# Fitting a minibinder to a thioesterase domain

How does a small protein grip a surface with no single chemical character? The target is a thioesterase domain-containing protein from Gammaproteobacteria. Its site mixes hydrophobic strand residues (V97, F105, C123), a stretch of glycines (G98 to G100), a polar loop (H101, R102) and further charges (E107, R125). A binder has to cover the oily parts while finding partners for the polar groups it takes out of water.

Target sequence: MAEITPSNPFLDLLGVRLVNWAPGRCSWQLDASEMLINPQGKVHGGVIATLMDVSCAYSGIYPENGHLDYRALTLSLNIHYLTSSEPGGLIAKGRLVGGGHRTFFAEAQLLSGSLLIATASGCFRRQSVD

Starting binder, 91 residues: MKDKVLKIEVGDIEVVVRRVDNSDRYQVLIDTGDEVILIEAKAEIKGGKPPPDFTLKAENGELTDEEKKLVEIALRKLLELIVKDDDDDDR

The two are predicted to dock like this:
């Protein structure tokens, strides 16, 4: 499962990791360190946006045949920041809403425990990795 | 079924449409192969019978004549599905 995920230095730098991947769904985890907080002591909105983006995007590119055939290009991502997040464990859950062969809509939620931190919706285009 | 996403194909053009949050707003993706055009539109349903009449207003710019035709085709098909689901519990 996780061994077919391509290397991504930006996600590695942040510590953002894929922890579940299935057709139409994915989950990503981050243990947000103090290096990722804003001047108010909360997780940076840009880090939250990164979690939302990959959660939406990966929900639409699950490798059905054991090979990653696509990457997802973000066309639009709309995020609602509902609650500030303390440093610590975060889990983002993405789901495929639907689409065609080339483009799709996806949604995601970010949680700290049971607390809903943010929601997102977006539009994406599949691009062959060839 | 309220989470409907509809795909149509016109030649090599893929058009995908969905309703936003059970609102009167819709997102349409037109993929021509060379580019993708995102259209955000508001539609007001005027009649109850399929195919529903509706008015259409794009919110993120003016549509070309071709874009308008594609959006109207896709949205009409989606609205037919939405209107039918609203009527399914009639006895």
């Amino acid at each position: 499962m996780a061994e077919i995920t391509p290397s991504n230095p930006f996600l590695d730098l942040l510590g953002v990791r894929l922890v579940n991947w299935a057709p139409g769904r994915c989950s990503w985890q981050l243990d947000a360190s103090e290096m990722l907080i804003n001047p108010q002591g909360k997780v940076h909105g840009g880090v939250i946006a990164t979690l939302m983006d990959v959660s939406c995007a990966y929900s639409g590119i699950y490798p059905e045949n054991g090979h990653l055939d696509y990457r997802a290009l973000t066309l639009s991502l709309n995020i609602h920041y509902l609650t500030s997040s303390e440093p610590g464990g975060l889990i983002a859950k993405g789901r495929l809403v639907g689409g065609g062969h080339r483009t799709f809509f996806a949604e995601a939620q970010l949680l700290s425990g049971s607390l809903l931190i943010a929601t997102a919706s977006g539009c994406f285009r599949r691009q062959s990795v060839d | 079924m309220k989470d409907k996403v509809l795909k149509i194909e016109v030649g090599d053009i893929e058009v995908v449409v969905r309703r936003v949050d059970n609102s009167d707003r819709y997102q349409v993706l037109i993929d021509t192969g060379d580019e993708v055009i995102l259209i955000e539109a508001k539609a007001e349903i005027k009649g109850g019978k399929p195919p529903p009449d509706f008015t259409l207003k794009a919110e993120n710019g003016e549509l070309t004549d071709e874009e308008k035709k594609l959006v109207e085709i896709a949205l009409r098909k989606l609205l037919e599905l939405i209107v039918k689901d609203d009527d399914d519990d009639d006895r």

Every structure and every effect on binding here comes from computation, not experiment. Each mutant is made from the incumbent, the best design so far, and compared with it. All mutations are in the binder.

## 1. D12K+E14D+R18Q+D31W

Q: Binder D12 hydrogen-bonds to target R102, and E14 to the backbone of target H101, R102 and T103. Binder R18 forms a salt bridge with target E107, as D31 does with target R102 and R125. Would you keep this mutant or drop it?

A: Drop it; predicted binding suffers badly. No reliable complex emerges. Losing the salt bridges and placing a lysine near R102 may spoil the charge match.

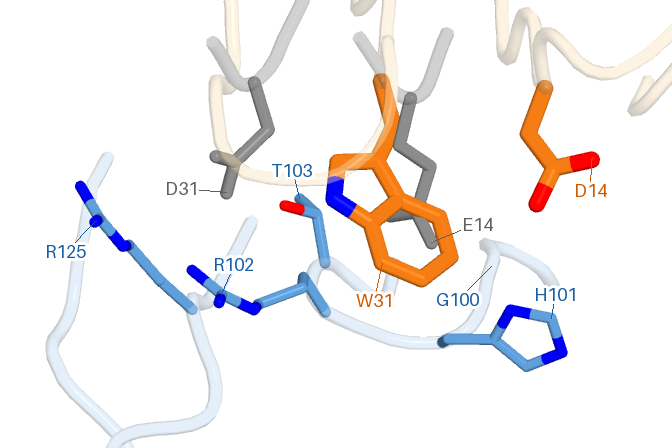
D31W and E14D beside target G100 to T103 and R125, with old side chains gray, new ones orange and target residues blue. These views use one predicted model apiece and draw its polar contacts as dashes; the discussion ignores those that don't recur across predictions.

## 2. E14L+V16W

Q: Binder E14 hydrogen-bonds to the target loop, while V16 rests on target G99 and F105. What impact does this pair have on binding strength?

A: Predicted strength falls sharply, and the binder's placement becomes uncertain. Leucine's side chain cannot accept hydrogen bonds, and tryptophan may be too large for valine's space.

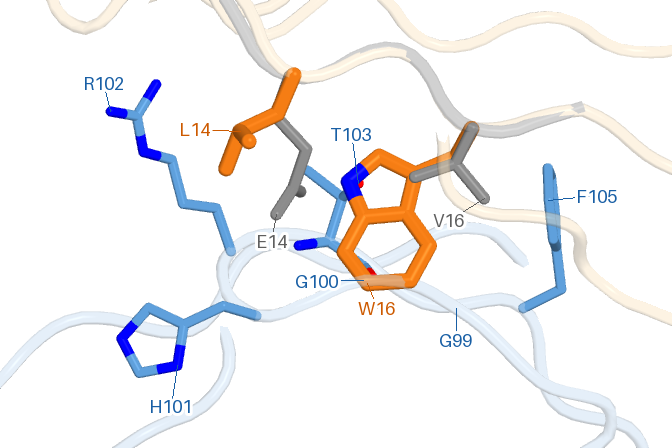
V16W and E14L, laid onto the earlier pose, near target G99 to T103 and F105.

## 3. K7Y+L29D

Q: Binder K7 lies against target G100, and L29 against target T103, F105 and C123. Could these mutations weaken the interaction?

A: Unlikely; it is predicted to stay similar, so the incumbent remains. Y7 adds a hydrogen bond to target H101, D29 makes one to T103, and binder L38 reaches C123. Binder positions 5 and 29 lose touch with F105, and E14 loses its bond to the T103 side chain. Gains and losses may cancel.

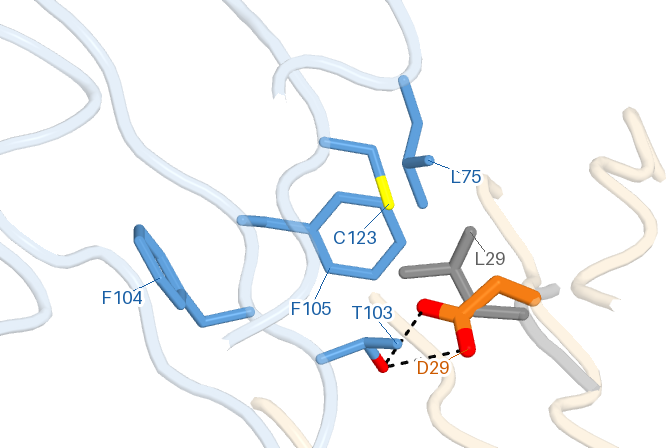
L29D beside target L75, T103, F104, F105 and C123.

## 4. V5N+K7V+V16T+L29F

Q: Binder V5 covers target V97, G98 and F105, K7 meets G100, and V16 and L29 also touch F105. Does this combination disrupt association?

A: Yes, modelled association is severely disrupted, leaving no dependable pose. Two valines turn polar and position 29 grows, which plausibly spoils the fit around F105.

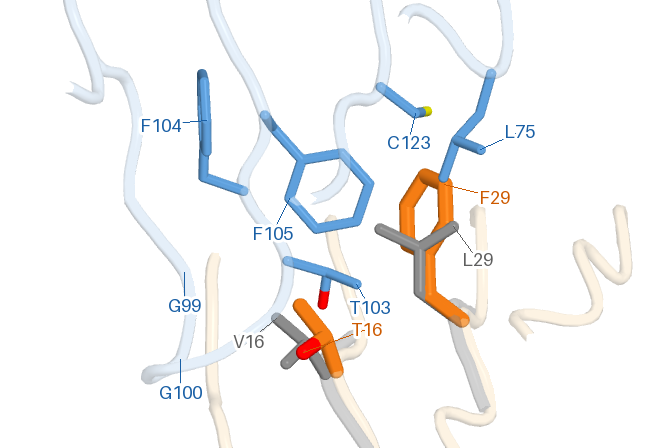
L29F and V16T, laid onto the earlier pose, near target G99, G100, T103, F105 and C123.

## 5. E14V+Q27R+L29A+L38Y

Q: Binder E14 holds the target loop, Q27 and L29 touch target F105, and L38 grazes target S76 and C123. Is this mutant one to keep or drop?

A: Drop it; computed binding is far poorer, with no settled arrangement. Valine gives up E14's side-chain hydrogen bonds and alanine covers less surface, though any of the four mutations could contribute.

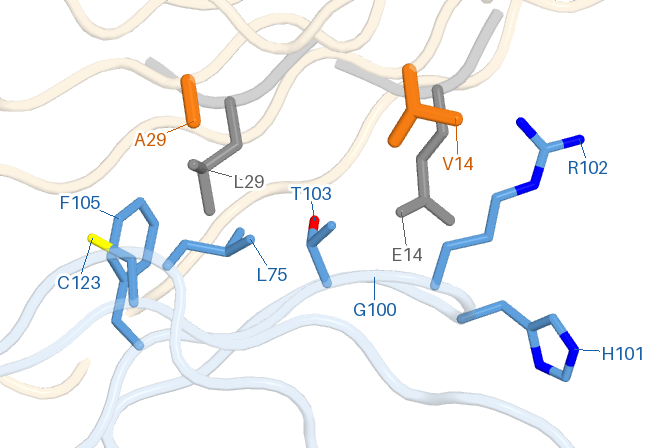
E14V and L29A, laid onto the earlier pose, near target G100 to T103, F105 and C123.

## 6. R18D+D31G

Q: Binder R18 touches target F105 and pairs with E107, while binder D31 pairs with target R102 and R125. How does changing both affect binding strength?

A: It is predicted to decrease greatly, and no trustworthy interface forms. Aspartate would likely repel E107, while glycine offers the arginines no charge and may loosen its own strand.

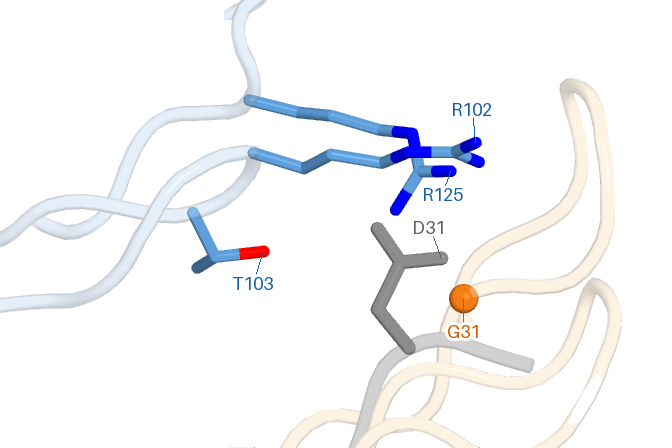
D31G beside target R102, T103 and R125.

## 7. V5R+K7T+R18I+D34Q

Q: Binder V5 sits on target V97, G98 and F105, K7 meets G100, R18 pairs with E107, and D34 brushes R125. Could this set weaken the interaction?

A: Yes, the prediction is much weaker, with the docking unresolved. Putting a charge on a hydrophobic patch and removing the partner of E107 are both plausible costs.

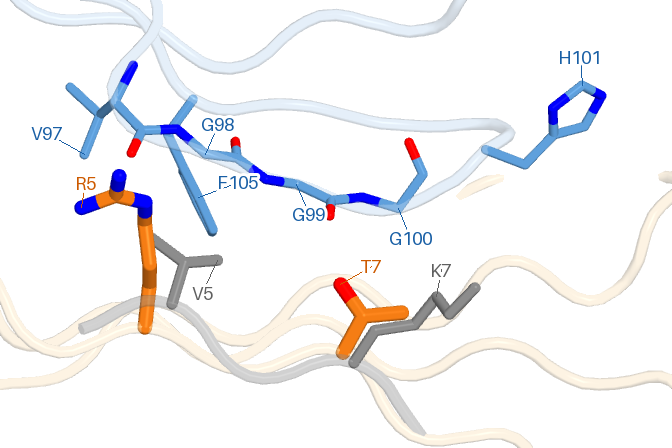
V5R and K7T, laid onto the earlier pose, near target V97 to H101 and F105.

## 8. I30L+D53N

Q: Binder I30 and D53 lie in strands, and neither makes lasting contact with the target. Do these mutations disrupt association?

A: No, they are predicted to promote it, and this mutant becomes the incumbent. Neither new residue touches the target steadily, so their contacts do not explain the gain. An effect on the binder's own fold is possible.

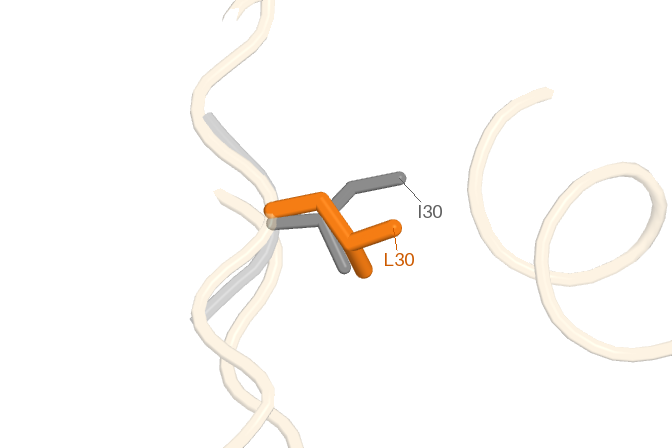
I30L, with no target residue near enough to be drawn.

## 9. D12E+L29K

Q: Binder D12 makes a backbone hydrogen bond with target R102, and L29 lies on target T103, F105 and C123. Would you keep or drop this pair?

A: Drop it; expected binding suffers greatly, and the binder finds no convincing position. Aspartate at 29 was tolerated alongside K7Y, so charge alone is a poor explanation. Lysine's length, or its positive charge near target R102 and R125, may matter, as may D12E.

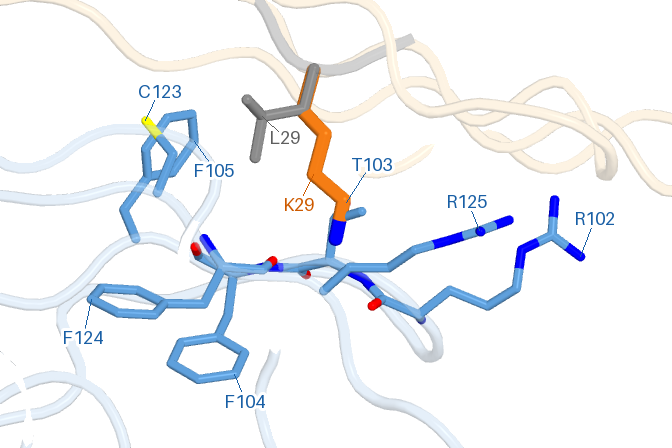
L29K, laid onto the earlier pose, near target R102 to F105 and C123 to R125.

## 10. Q27I+V36M

Q: Binder Q27 touches target F105, and V36 fits against target L75, T103 and R125. What do these mutations do to binding strength?

A: Predicted strength decreases. I27 still touches F105, but M36 loses T103, and binder L38 loses the contact it has with target L75 in the incumbent. The longer methionine may disturb packing at this end of the site.

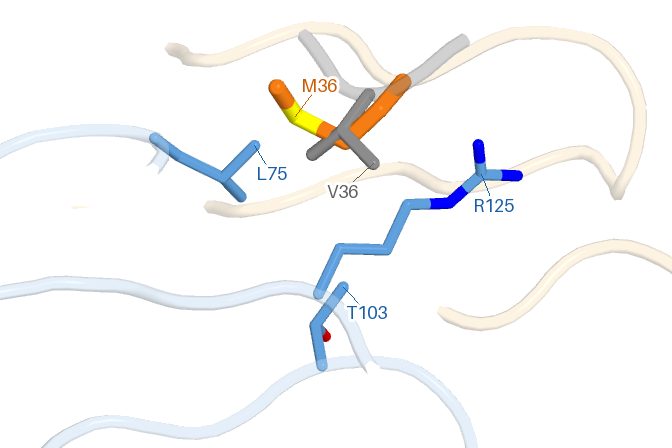
V36M beside target L75, T103 and R125.

## 11. V5S+E14D

Q: Binder V5 covers target V97, G98 and F105, and E14 hydrogen-bonds along the backbone of target H101 to T103. Could two smaller side chains weaken the interaction?

A: Yes, the modelled interaction is far weaker. S5 gains a hydrogen bond to the target G99 backbone but leaves V97 and F105. D14 forms a salt bridge with R102 in place of the backbone bonds. Aspartate, one carbon shorter, probably cannot reach them, and the new polar contacts do not appear to compensate.

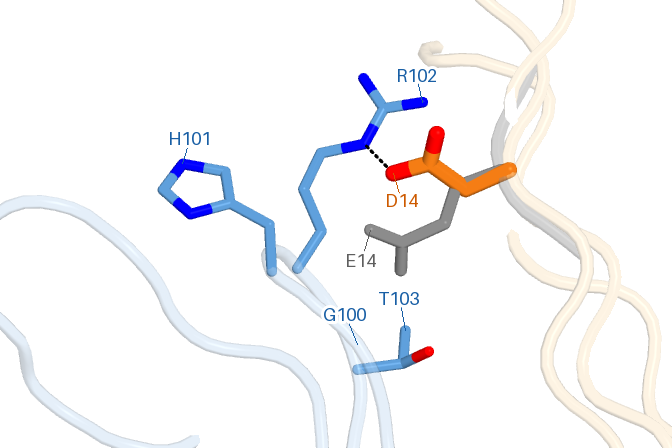
E14D beside target G100, H101, R102 and T103.

## 12. E14Q+L38K

Q: Binder E14 engages the target loop backbone, and L38 rests on target L75. Does this pair disrupt association?

A: Yes, heavily in the prediction, which yields no credible complex. Glutamine keeps glutamate's length but swaps one oxygen for a hydrogen-bond donor, a likely mismatch for backbone NH groups. Lysine also brings charge to a hydrophobic contact.

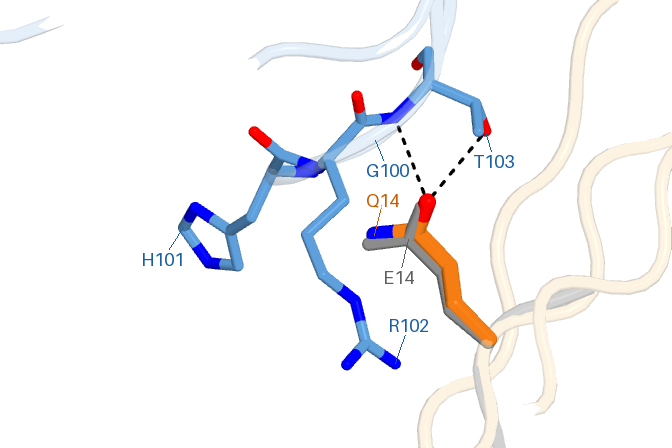
E14Q beside target G100, H101, R102 and T103.

## 13. V16Y+V36W

Q: Binder V16 fits against target G99 and F105, and V36 against target L75, T103 and R125. Would you keep or drop two aromatic replacements?

A: Drop them; predicted binding is much worse, and the pose is in doubt. Large rings in valine-sized spaces may hold the two surfaces apart.

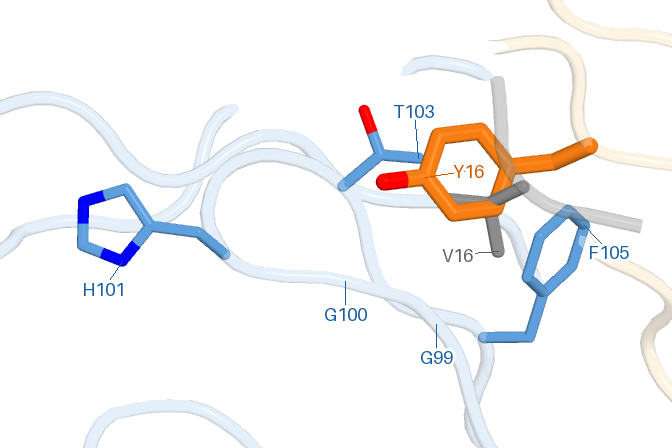
V16Y beside target G99, G100, H101, T103 and F105.

## 14. E9H+D34Y

Q: Binder E9 only skims target H101, and D34 only skims target R125. What is the impact of replacing them?

A: Computed binding strength drops steeply, with no well-defined complex. Such light contacts do not account for so large a loss. Removing negative charge near a positive part of the target is one possibility.

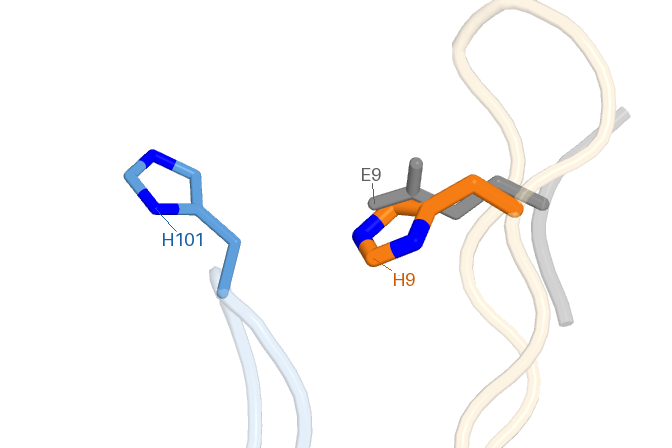
E9H, laid onto the earlier pose, near target H101.

## 15. E14N+V16I

Q: Binder E14 hydrogen-bonds to target H101, R102 and T103, while V16 touches target G99 and F105. Could these substitutions weaken the interaction?

A: Yes, it is expected to weaken greatly, and no firm placement is found. Asparagine lacks both the reach and the charge of glutamate. That could suffice, leaving the effect of isoleucine unknown.

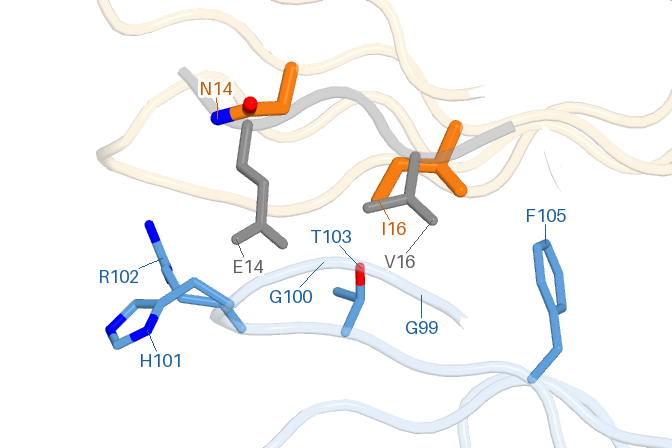
V16I and E14N beside target G99 to T103 and F105.

## 16. E9Q+E14H

Q: Binder E9 lies at the fringe of target H101, and E14 holds the neighboring backbone. Do these mutations disrupt association?

A: Yes, predicted association deteriorates badly, and the binder's orientation is unclear. A histidine ring probably cannot reproduce the hydrogen bonds of a carboxylate.

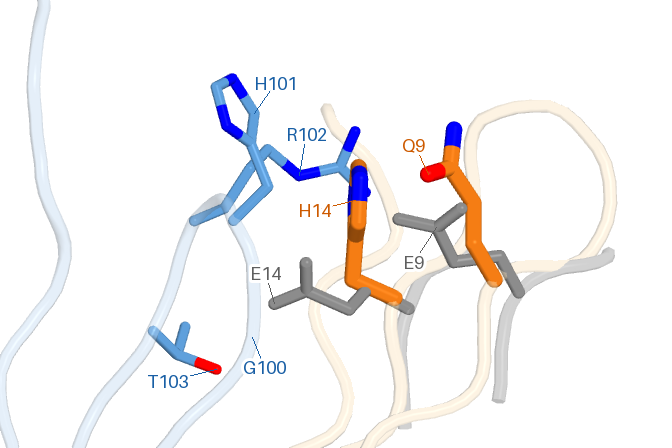
E14H and E9Q, laid onto the earlier pose, near target G100 to T103.

## 17. L6V+E9Y+L29I+L75I

Q: Binder L6 (in a strand) and L75 (in a helix) have no regular target contact. Binder E9 grazes target H101, and L29 lies on target T103, F105 and C123. Would you keep this mutant or drop it?

A: Keep it; predicted binding improves, making it the incumbent. Y9 hydrogen-bonds to the target H101 backbone, I29 retains leucine's partners, and V6 and I75 stay off the interface. Binder L38 gains target C123, while V36 loses T103. The added hydrogen bond may help, but no mutation is tested alone.

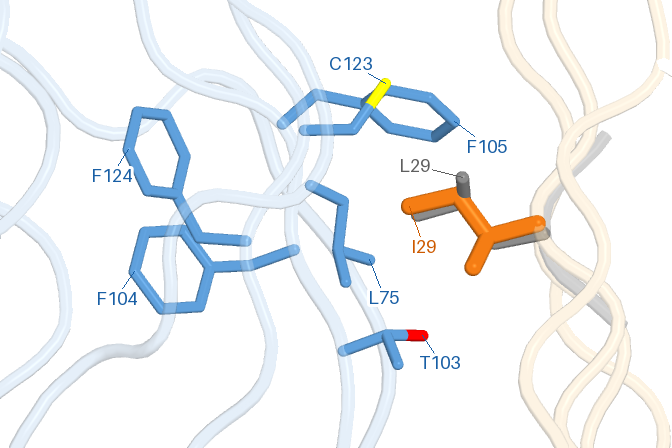
L29I beside target L75, T103, F105, C123 and their neighbors.

## The resulting design

Mutant 17 is the best design overall, carrying L6V+E9Y+L29I+I30L+D53N+L75I. It has a confidently modelled interface and is predicted to bind better than the start.

Final sequence: MKDKVVKIYVGDIEVVVRRVDNSDRYQVILDTGDEVILIEAKAEIKGGKPPPNFTLKAENGELTDEEKKLVEIAIRKLLELIVKDDDDDDR

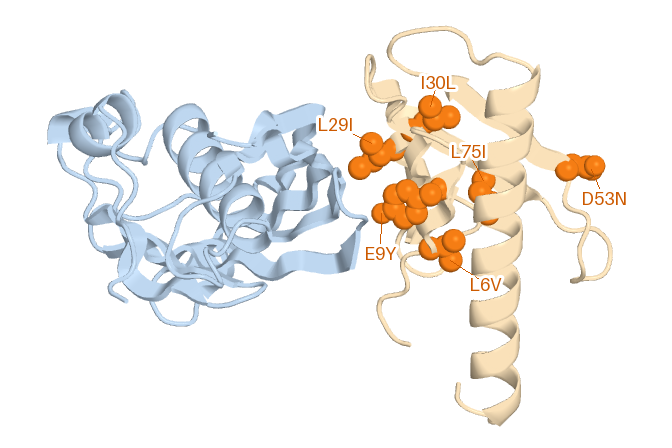
The final complex, with the target pale blue, the binder pale orange and side chains that differ from the start as orange spheres.

## What this target wants

Mutations always come in groups here, so preferences at single positions are inferences.

At the target loop, the predictions favor glutamate at binder position 14, with the length and charge to engage the backbone of H101 to T103. Every mutant that replaces it fares far worse, even with aspartate or glutamine. Binder Y9 and D12 add hydrogen bonds nearby.

Over target V97, G98, G99 and F105, they favor compact hydrophobic side chains, V5 and V16, with Q27 alongside. Isoleucine or leucine suits position 29, although aspartate is tolerated together with K7Y. Binder V36 and L38 cover target L75.

Around these contacts, they favor opposite charges: binder D31 against target R102 and R125, and R18 against E107. In the final model, binder D3 also pairs with target R95.

The predictions argue against replacing E14, breaking the salt bridges of R18 and D31, making position 5 polar, putting aromatic bulk at 16 or 36, and placing lysine at 29 or 38. Both predicted gains leave E14, R18, D31 and the interface valines intact, and both include conservative changes away from the target.